# Side-chain substitutions in a minibinder against SETD9

The starting design was an 85-residue minibinder modelled with its first helix and its second and third strands against human SET domain-containing protein 9 (SETD9). All structures and binding outcomes here were computed predictions, not laboratory measurements.

Target sequence: MPGRLLRGLWQRWRRYKYRFVPWIALNLSHNPRTLRYVPEESKDKVISDEDVLGTLLKVFQALFLNDFNKQSEILSMLPESVKSKYQDLLAVEHQGVKLLENRHQQQSTFKPEEILYKTLGFSVAQATSSLISAGKGVFVTKGLVPKGAVVSMYPGTVYQKYEPIFFQSIGNPFIFRCLDGVLIDGNDKGISKVVYRSCNGRDRLGPLKMSDSTWLTSEIHNPLAVGQYVNNCSNDRAANVCYQEFDVPAVFPIELKQYLPNIAYSYDKQSPLRCVVLVALRDINQGEELFSNYYTIVS

Starting binder: KVRITIEGSGVDYKALLKISQIVDRAIQIADSLGGEVSIELRYSGKTFTVKITVEGLSEEDAERFAEQIRKIAEQLGVKVEVTIE

A model of the two together, with the target as the first chain:
């Protein structure tokens, strides 16, 4: 084995090669120690795509309804087929405005993490990691996470495997590589932040956003969108979540797309939007930190 | 409205780092001035274009911003085009 100086050069080389992910990704697909630590015989999918979709729709619908008085303006701009789903709620809200005047703040001010708890029976949030010098981590803050539950999402701009990612890759430890070479840039700072915002602005339909940009801020509207801060497992910390890839189906409700923490970098009509969820490998108790069984690049 | 355009060819690592520094500084300065920043990255063959657009600056802030970016680019030896619209 090389000495201490050679190990230092080797570690800098490992960081450098991932800075040019498009060039390195084709070569590193055959190097499991530098991308993902999942044997090829392992199934990456613990639950079905239908279960993932059902969970996301349930959570996003609850988030949408919690903020419904703000959503009615957006609904007025959408096709009648979309508005008809909410006609009963629009009628009830109109009639109930007079009855709920004294309780308006309690009904309209639930925090997103409280909605998550009410919907899934648990809540997660980022906080200082229990690992020394790891920075941020993600914790179960309330309730119990059952095995097989969708517990988080990996946010960021999505690049197809042929799309160049040069400037975004420089010094960026938050690039997630999917098995087929699709990349998700989960960095919430610098050029990555601005690229995501630019794509979100490109795709918005008036006041309706086609993705969630609040994961870039201190006040997150989709409480699942903290997956970029889930730390890797270690000798002292066994993994309790895994990553699972999911393509957003074409029939995904347009009014709920505002909660998807992912957006495609460029226009590509043939590719569905890739998302990545984190799925519980076991029951996870309140107060536990999440640790993934995948090795990722740490800078 | 201020627009910064950086064009180049090839993928020399040192040049990319210098351009990245200009982009990062432009984003930081624009944020500090309260500007709304957008960015477009285009790659065609071995050529690339970086376009940064900053909106919502006063004319005085836009001129100071543009001068700062030109100065940084000169110090790093990077050609930039900065226009105010």
């Amino acid at each position: 084995m090389p000495g201490r100086l050679l190990r230092g050069l080797w570690q800098r080389w490992r960081r450098y090669k991932y800075r040019f992910v498009p060039w390195i990704a084709l070569n590193l697909s055959h190097n499991p120690r530098t991308l993902r630590y999942v044997p090829e015989e392992s199934k990456d999918k613990v639950i079905s795509d239908e279960d993932v979709l059902g969970t996301l729709l349930k959570v996003f619908q609850a988030l949408f309804l919690n903020d419904f008085n703000k959503q009615s303006e957006i609904l007025s701009m959408l096709p009648e087929s979309v508005k008809s789903k909410y006609q009963d709620l629009l009628a009830v809200e109109h009639q109930g405005v007079k009855l709920l005047e004294n309780r308006h703040q309690q009904q309209s001010t639930f925090k997103p993490e409280e909605i998550l708890y009410k919907t899934l029976g648990f809540s997660v949030a980022q906080a200082t990691s229990s690992l020394i010098s790891a920075g941020k981590g993600v914790f179960v803050t309330k309730g119990l996470v059952p095995k097989g539950a969708v517990v988080s999402m990996y946010p960021g701009t999505v690049y197809q495997k042929y799309e160049p990612i040069f400037f975004q890759s420089i010094g960026n430890p938050f690039i997630f590589r999917c098995l087929d070479g699709v990349l998700i840039d989960g960095n919430d700072k610098g050029i990555s932040k601005v690229v995501y915002r630019s794509c979100n602005g490109r795709d918005r339909l008036g006041p309706l956003k086609m993705s969630d940009s609040t994961w870039l801020t201190s006040e997150i509207h989709n409480p699942l969108a903290v997956g970029q801060y889930v730390n890797n497992c270690s000798n002292d910390r066994a993994a309790n979540v895994c990553y699972q890839e999911f393509d957003v189906p074409a029939v995904f409700p347009i009014e709920l797309k505002q909660y998807l923490p992912n957006i495609a970098y460029s226009y590509d009509k043939q590719s569905p939007l890739r998302c990545v969820v984190l799925v519980a490998l076991r029951d996870i108790n309140q107060g536990e930190e999440l640790f993934s069984n995948y090795y990722t690049i740490v800078s | 409205k201020v627009r910064i355009t950086i064009e180049g060819s090839g993928v020399d690592y040192k040049a990319l780092l210098k351009i990245s520094q200009i982009v990062d500084r432009a984003i930081q300065i624009a944020d500090s001035l309260g500007g709304e920043v957008s960015i477009e990255l285009r790659y065609s063959g071995k050529t690339f274009t970086v376009k940064i657009t900053v909106e919502g600056l006063s004319e005085e802030d836009a001129e100071r911003f543009a001068e700062q970016i030109r100065k940084i680019a000169e110090q790093l030896g990077v050609k930039v085009e900065v226009t105010i619209e």

Binder L16, I19, Y43, F48 and V50 gathered around target F167, while binder V23, I27, V37 and I39 covered a helical target patch comprising I191, V194 and V195. Binder Y13 and L17 met target F20 and I170, respectively. Backbone hydrogen bonds joined binder I39 to target S198 and binder L41 to target Y265.

Each step was compared with the baseline, meaning the best design up to that point.

## Step 1: V23M

Binder V23, on the first helix, rested against target I191. Given methionine here, the binder was predicted to bind about as well, and valine stayed.

M23 reached target F167 too, but binder I39 lost target I191 and V195 amid other shifts. Gains and losses may have cancelled.

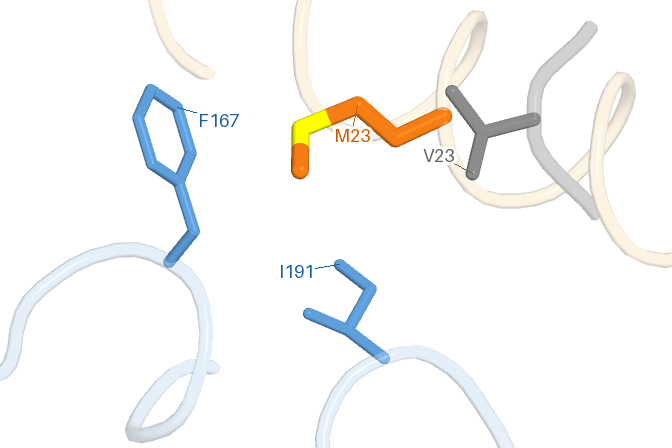
V23M beside target F167 and I191, with the old side chain gray, the new one orange and target residues blue. These views use one predicted model apiece and draw its polar contacts as dashes; the discussion ignores those that don't recur across predictions.

## Step 2: V23I

The same valine, beside target I191, became isoleucine. The binding outlook was likely positive, and V23I entered the baseline.

I23 bridged target F167 and I191, although binder Y43 lost its contact with the former. Methionine had reached both as well, so isoleucine's stiffer, branched shape may have been the advantage.

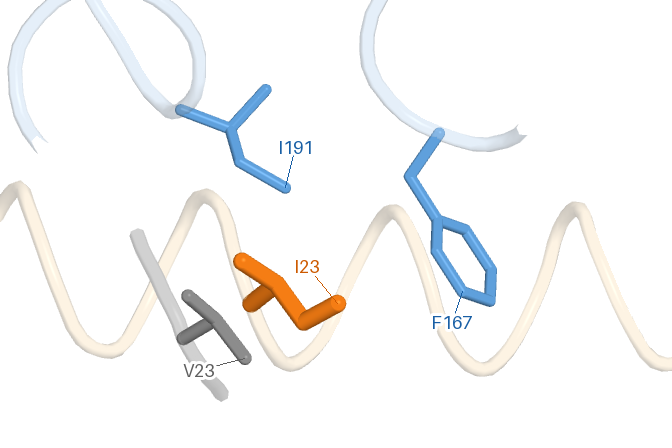
V23I with target F167 and I191.

## Step 3: D31Q

Binder D31, further along the helix, had no consistent target partner. With glutamine, predicted affinity showed no real departure from the baseline, which stood.

Q31 only grazed target V194, and binder Y13 gained contacts with target A25 and L26. Apparently, removing the negative charge offered little.

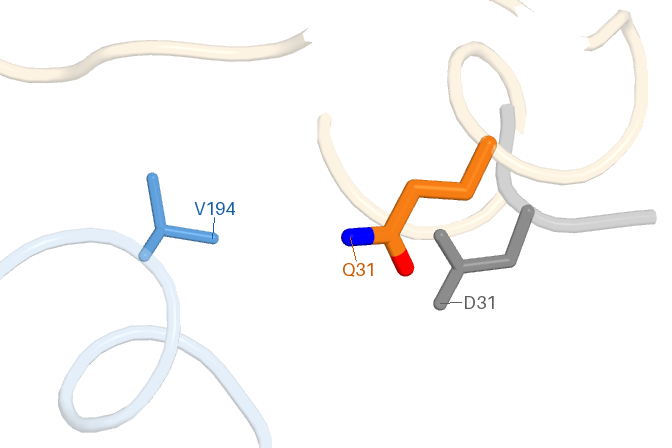
D31Q with target V194.

## Step 4: I39S

Binder I39, on the second strand, lay against target I191, V194 and V195, with a backbone hydrogen bond to target S198. Given serine, the binder was expected to bind far worse, so isoleucine stayed.

The complex could not be modelled reliably, leaving its contacts unknown. A small polar side chain probably could not cover this hydrophobic patch.

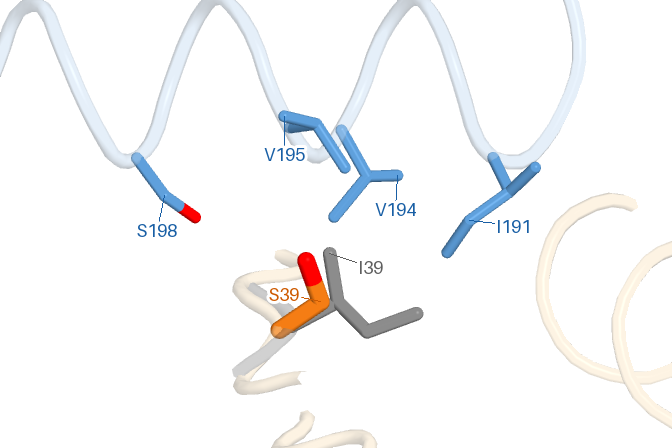
I39S with target I191, V194, V195 and S198.

## Step 5: D31E

Binder D31, still without a steady partner, became glutamate. The predicted effect on binding was positive, and D31E was carried forward.

E31 formed salt bridges with target K193 and R197. Both reach and charge seemed to matter, since aspartate was shorter and glutamine was neutral.

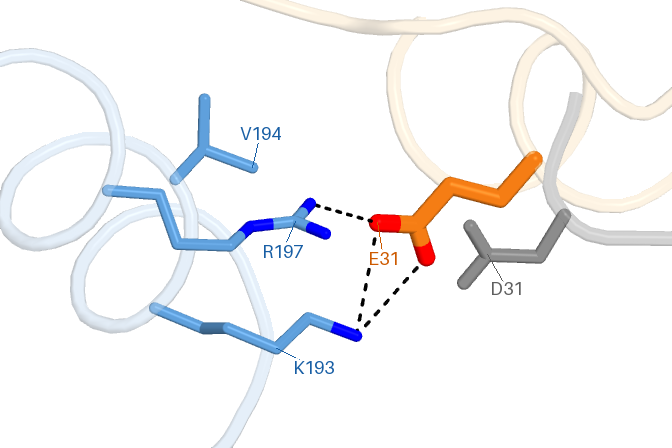
D31E with target K193, V194 and R197.

## Step 6: Y13F

Binder Y13, on the first helix, now brushed target A25, L26 and S29. With phenylalanine, computed affinity remained near the baseline, and the substitution was set aside.

Lacking the hydroxyl, F13 settled against target P22. Binder S20 and L41 gained contact with target F167, perhaps offsetting the loss of both binder E31 salt bridges.

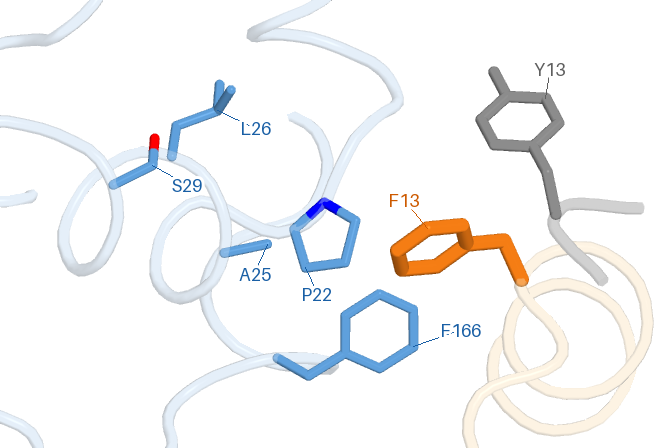
Y13F with target P22, A25, L26, S29 and F166.

## Step 7: S20I

Binder S20, in the middle of the helix, made only glancing contact with target F167 and I170. Given isoleucine, the binder was predicted to bind far more weakly, and the baseline held.

I20 pressed on target I170, as did binder Y13 and L16, while binder I19 and I23 lost target F167. The branched hydrophobic group may have pushed the helix out of its seat.

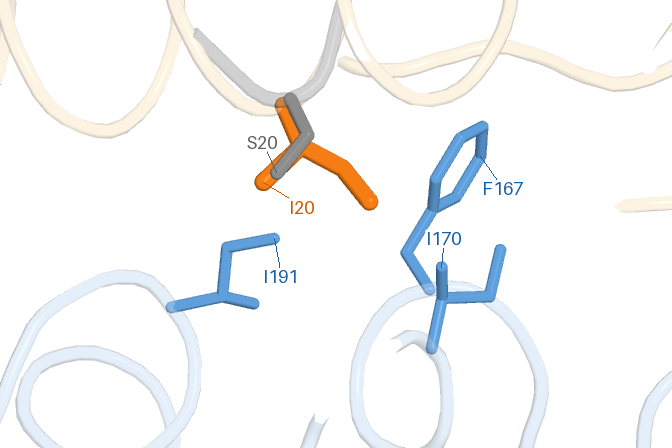
S20I with target F167, I170 and I191, the old binder overlaid on the new pose.

## Step 8: Y13L

Binder Y13, lightly touching target A25, L26 and S29, became leucine. The modelled binding outlook was favorable, and Y13L joined the baseline.

L13 had no persistent target contact, so the contacts did not explain the gain. Leucine's greater preference for helices was one possible cause.

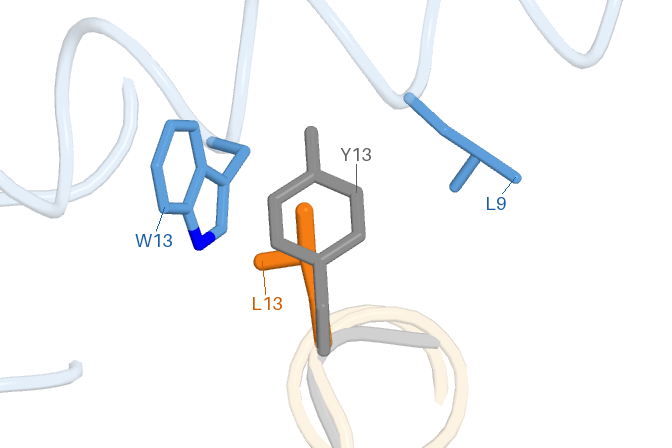
Y13L with target L9 and W13, the old binder overlaid on the new pose.

## Step 9: S20R

Binder S20, at the edge of target F167 and I170, became arginine. Predicted affinity improved over the baseline, and S20R was kept.

R20 lay along both target residues and hydrogen-bonded to their backbones. Its flexible stem plausibly supplied packing while its guanidinium tip satisfied carbonyl oxygens, which isoleucine's side chain could not do.

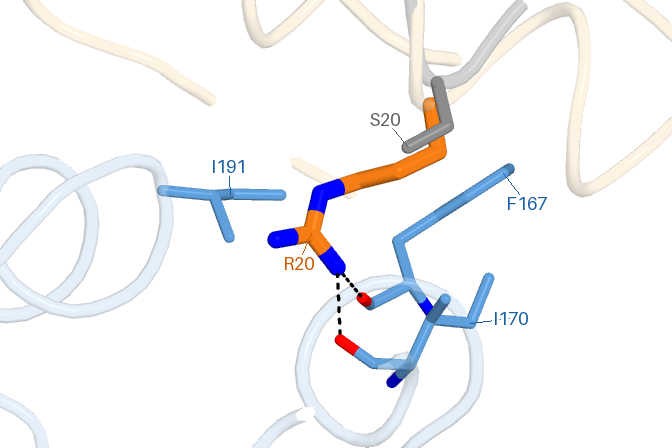
S20R with target F167, I170 and I191.

## Step 10: L16W

Binder L16, a helical turn before R20, leaned on target F167. Given tryptophan, the binder was expected to bind much as before, and leucine stayed.

W16 spread across target P22, F166 and F167, but binder I23 lost target F167. The large ring may have traded one contact for another.

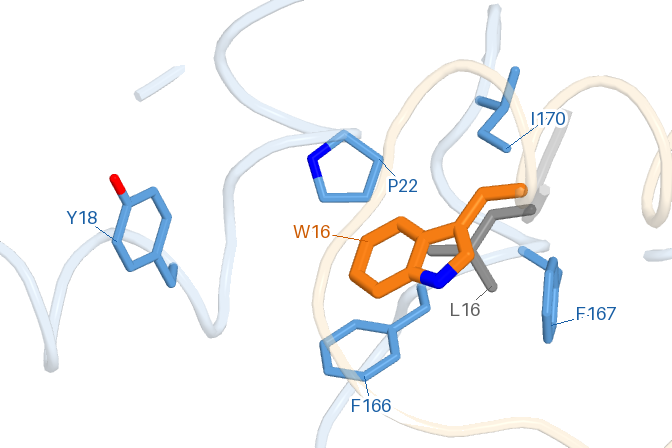
L16W with target Y18, P22, F166, F167 and I170.

## Step 11: L16Y/E40W

Binder L16 contacted target F167, whereas binder E40, on the second strand, had no regular partner. The binding outlook for L16Y/E40W was likely neutral, and neither was retained.

Y16 kept target F167, and W40 reached target S198 and R202. Packing on these polar residues may have been worth little, though the substitutions could also have offset each other.

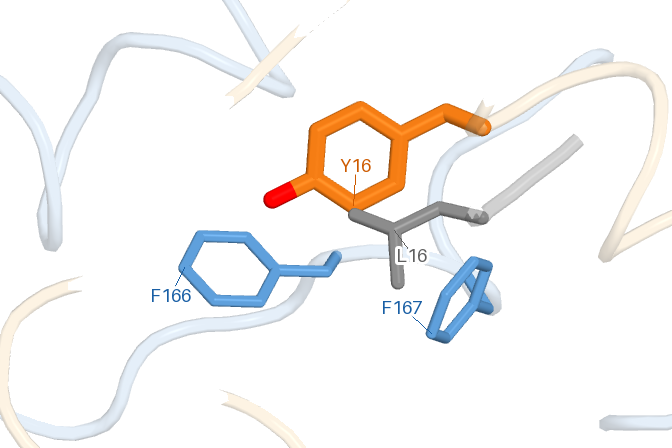
L16Y with target F166 and F167.

## Step 12: I27F/S38M

Binder I27, on the helix, sat against target I191 and V194, and binder S38, on the second strand, skimmed target V194 and S198. With I27F/S38M, computed affinity declined from the baseline, and both were dropped.

F27 added target G190, while M38 remained peripheral. Binder R20 lost its packing on target I170, and binder E31 its salt bridge to target R197. The ring may have crowded the helix, but neither substitution was tested alone.

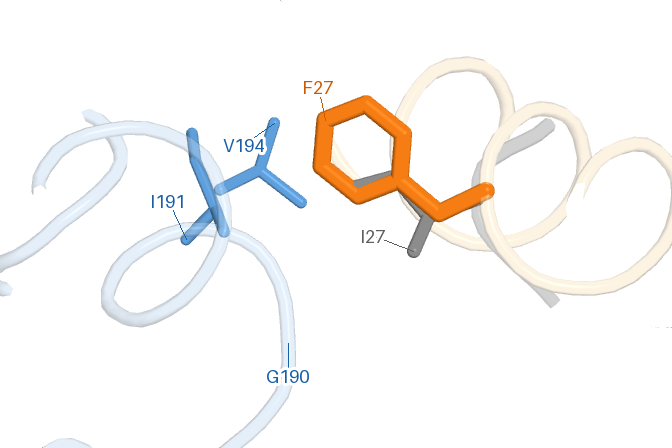
I27F with target G190, I191 and V194.

## Step 13: L16F/S38V

Binder L16 still rested on target F167, and binder S38 grazed target V194 and S198. Given L16F/S38V, the binder was predicted to bind slightly better, and both were adopted.

F16 engaged target F166 and F167, whereas V38 only brushed target S198. A ring smaller than tryptophan's and less polar than tyrosine's may have fitted well, or valine may have steadied the strand. Their contributions could not be separated.

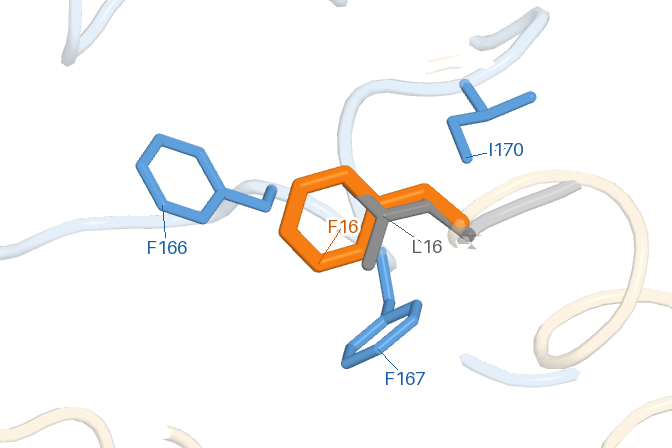
L16F with target F166, F167 and I170.

## Step 14: L17H/V37L

Binder L17, on the helix, touched target L26 and I170, and binder V37, on the second strand, met target V194. The predicted effect of L17H/V37L on binding was neutral, leaving the baseline unchanged.

H17 kept target I170 and hydrogen-bonded to target H30, while L37 stayed on target V194. Loss of the salt bridge from binder E31 to target R197 may have balanced the new bond.

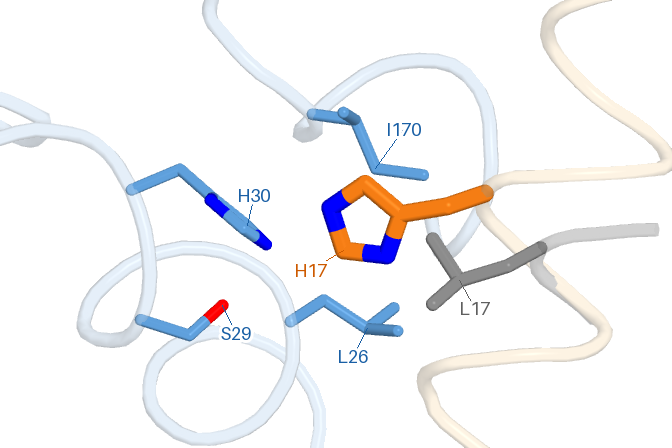
L17H with target L26, S29, H30 and I170.

## Step 15: R20L

Binder R20 hydrogen-bonded to the backbones of target F167 and I170 and lay against the latter. With leucine, predicted affinity fell far below the baseline, so arginine stayed.

L20 still touched target I170 but could not make those bonds. Binder F16 also lost target F166, and binder I27 lost target I191. Together with S20I, this suggested that hydrophobic bulk alone did not suit the site.

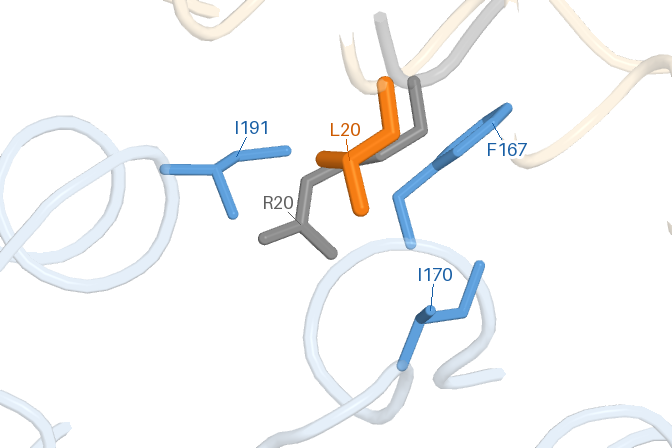
R20L with target F167, I170 and I191.

## What the target wanted from a binder

The best design carried Y13L/L16F/S20R/V23I/D31E/S38V. It was predicted to bind far better than the start, with a confidently modelled interface.

Final binder: KVRITIEGSGVDLKAFLKIRQIIDRAIQIAESLGGEVVIELRYSGKTFTVKITVEGLSEEDAERFAEQIRKIAEQLGVKVEVTIE

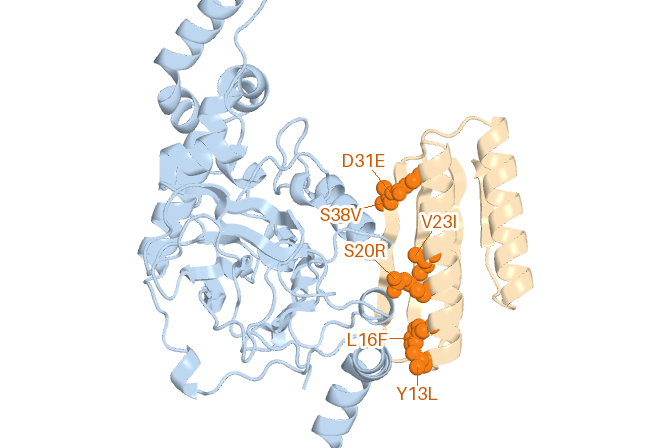
The final complex, with the target pale blue, the binder pale orange and side chains differing from the start as orange spheres.

The predictions favored hydrophobic cover over two target patches. Binder F16, I19, L41, Y43, F48 and V50 surrounded target F167, while binder I27, V37 and I39 covered the target helix around V194. Isoleucine at binder position 23 linked the patches. Of these binder positions, 19, 41, 43, 48 and 50 were never varied, so their preferences remained untested.

Around this core, the favored binder residues were arginine at 20 to bond with the target backbone, glutamate at 31 to reach target R197, and leucine at 13, which finally lay against target P22 and L26.

The predictions disfavored serine at binder position 39, aliphatic side chains at 20, and the I27F/S38M pair. Larger aromatics at binder positions 16 and 40 could add contacts, but brought no predicted gain in affinity in the variants tried.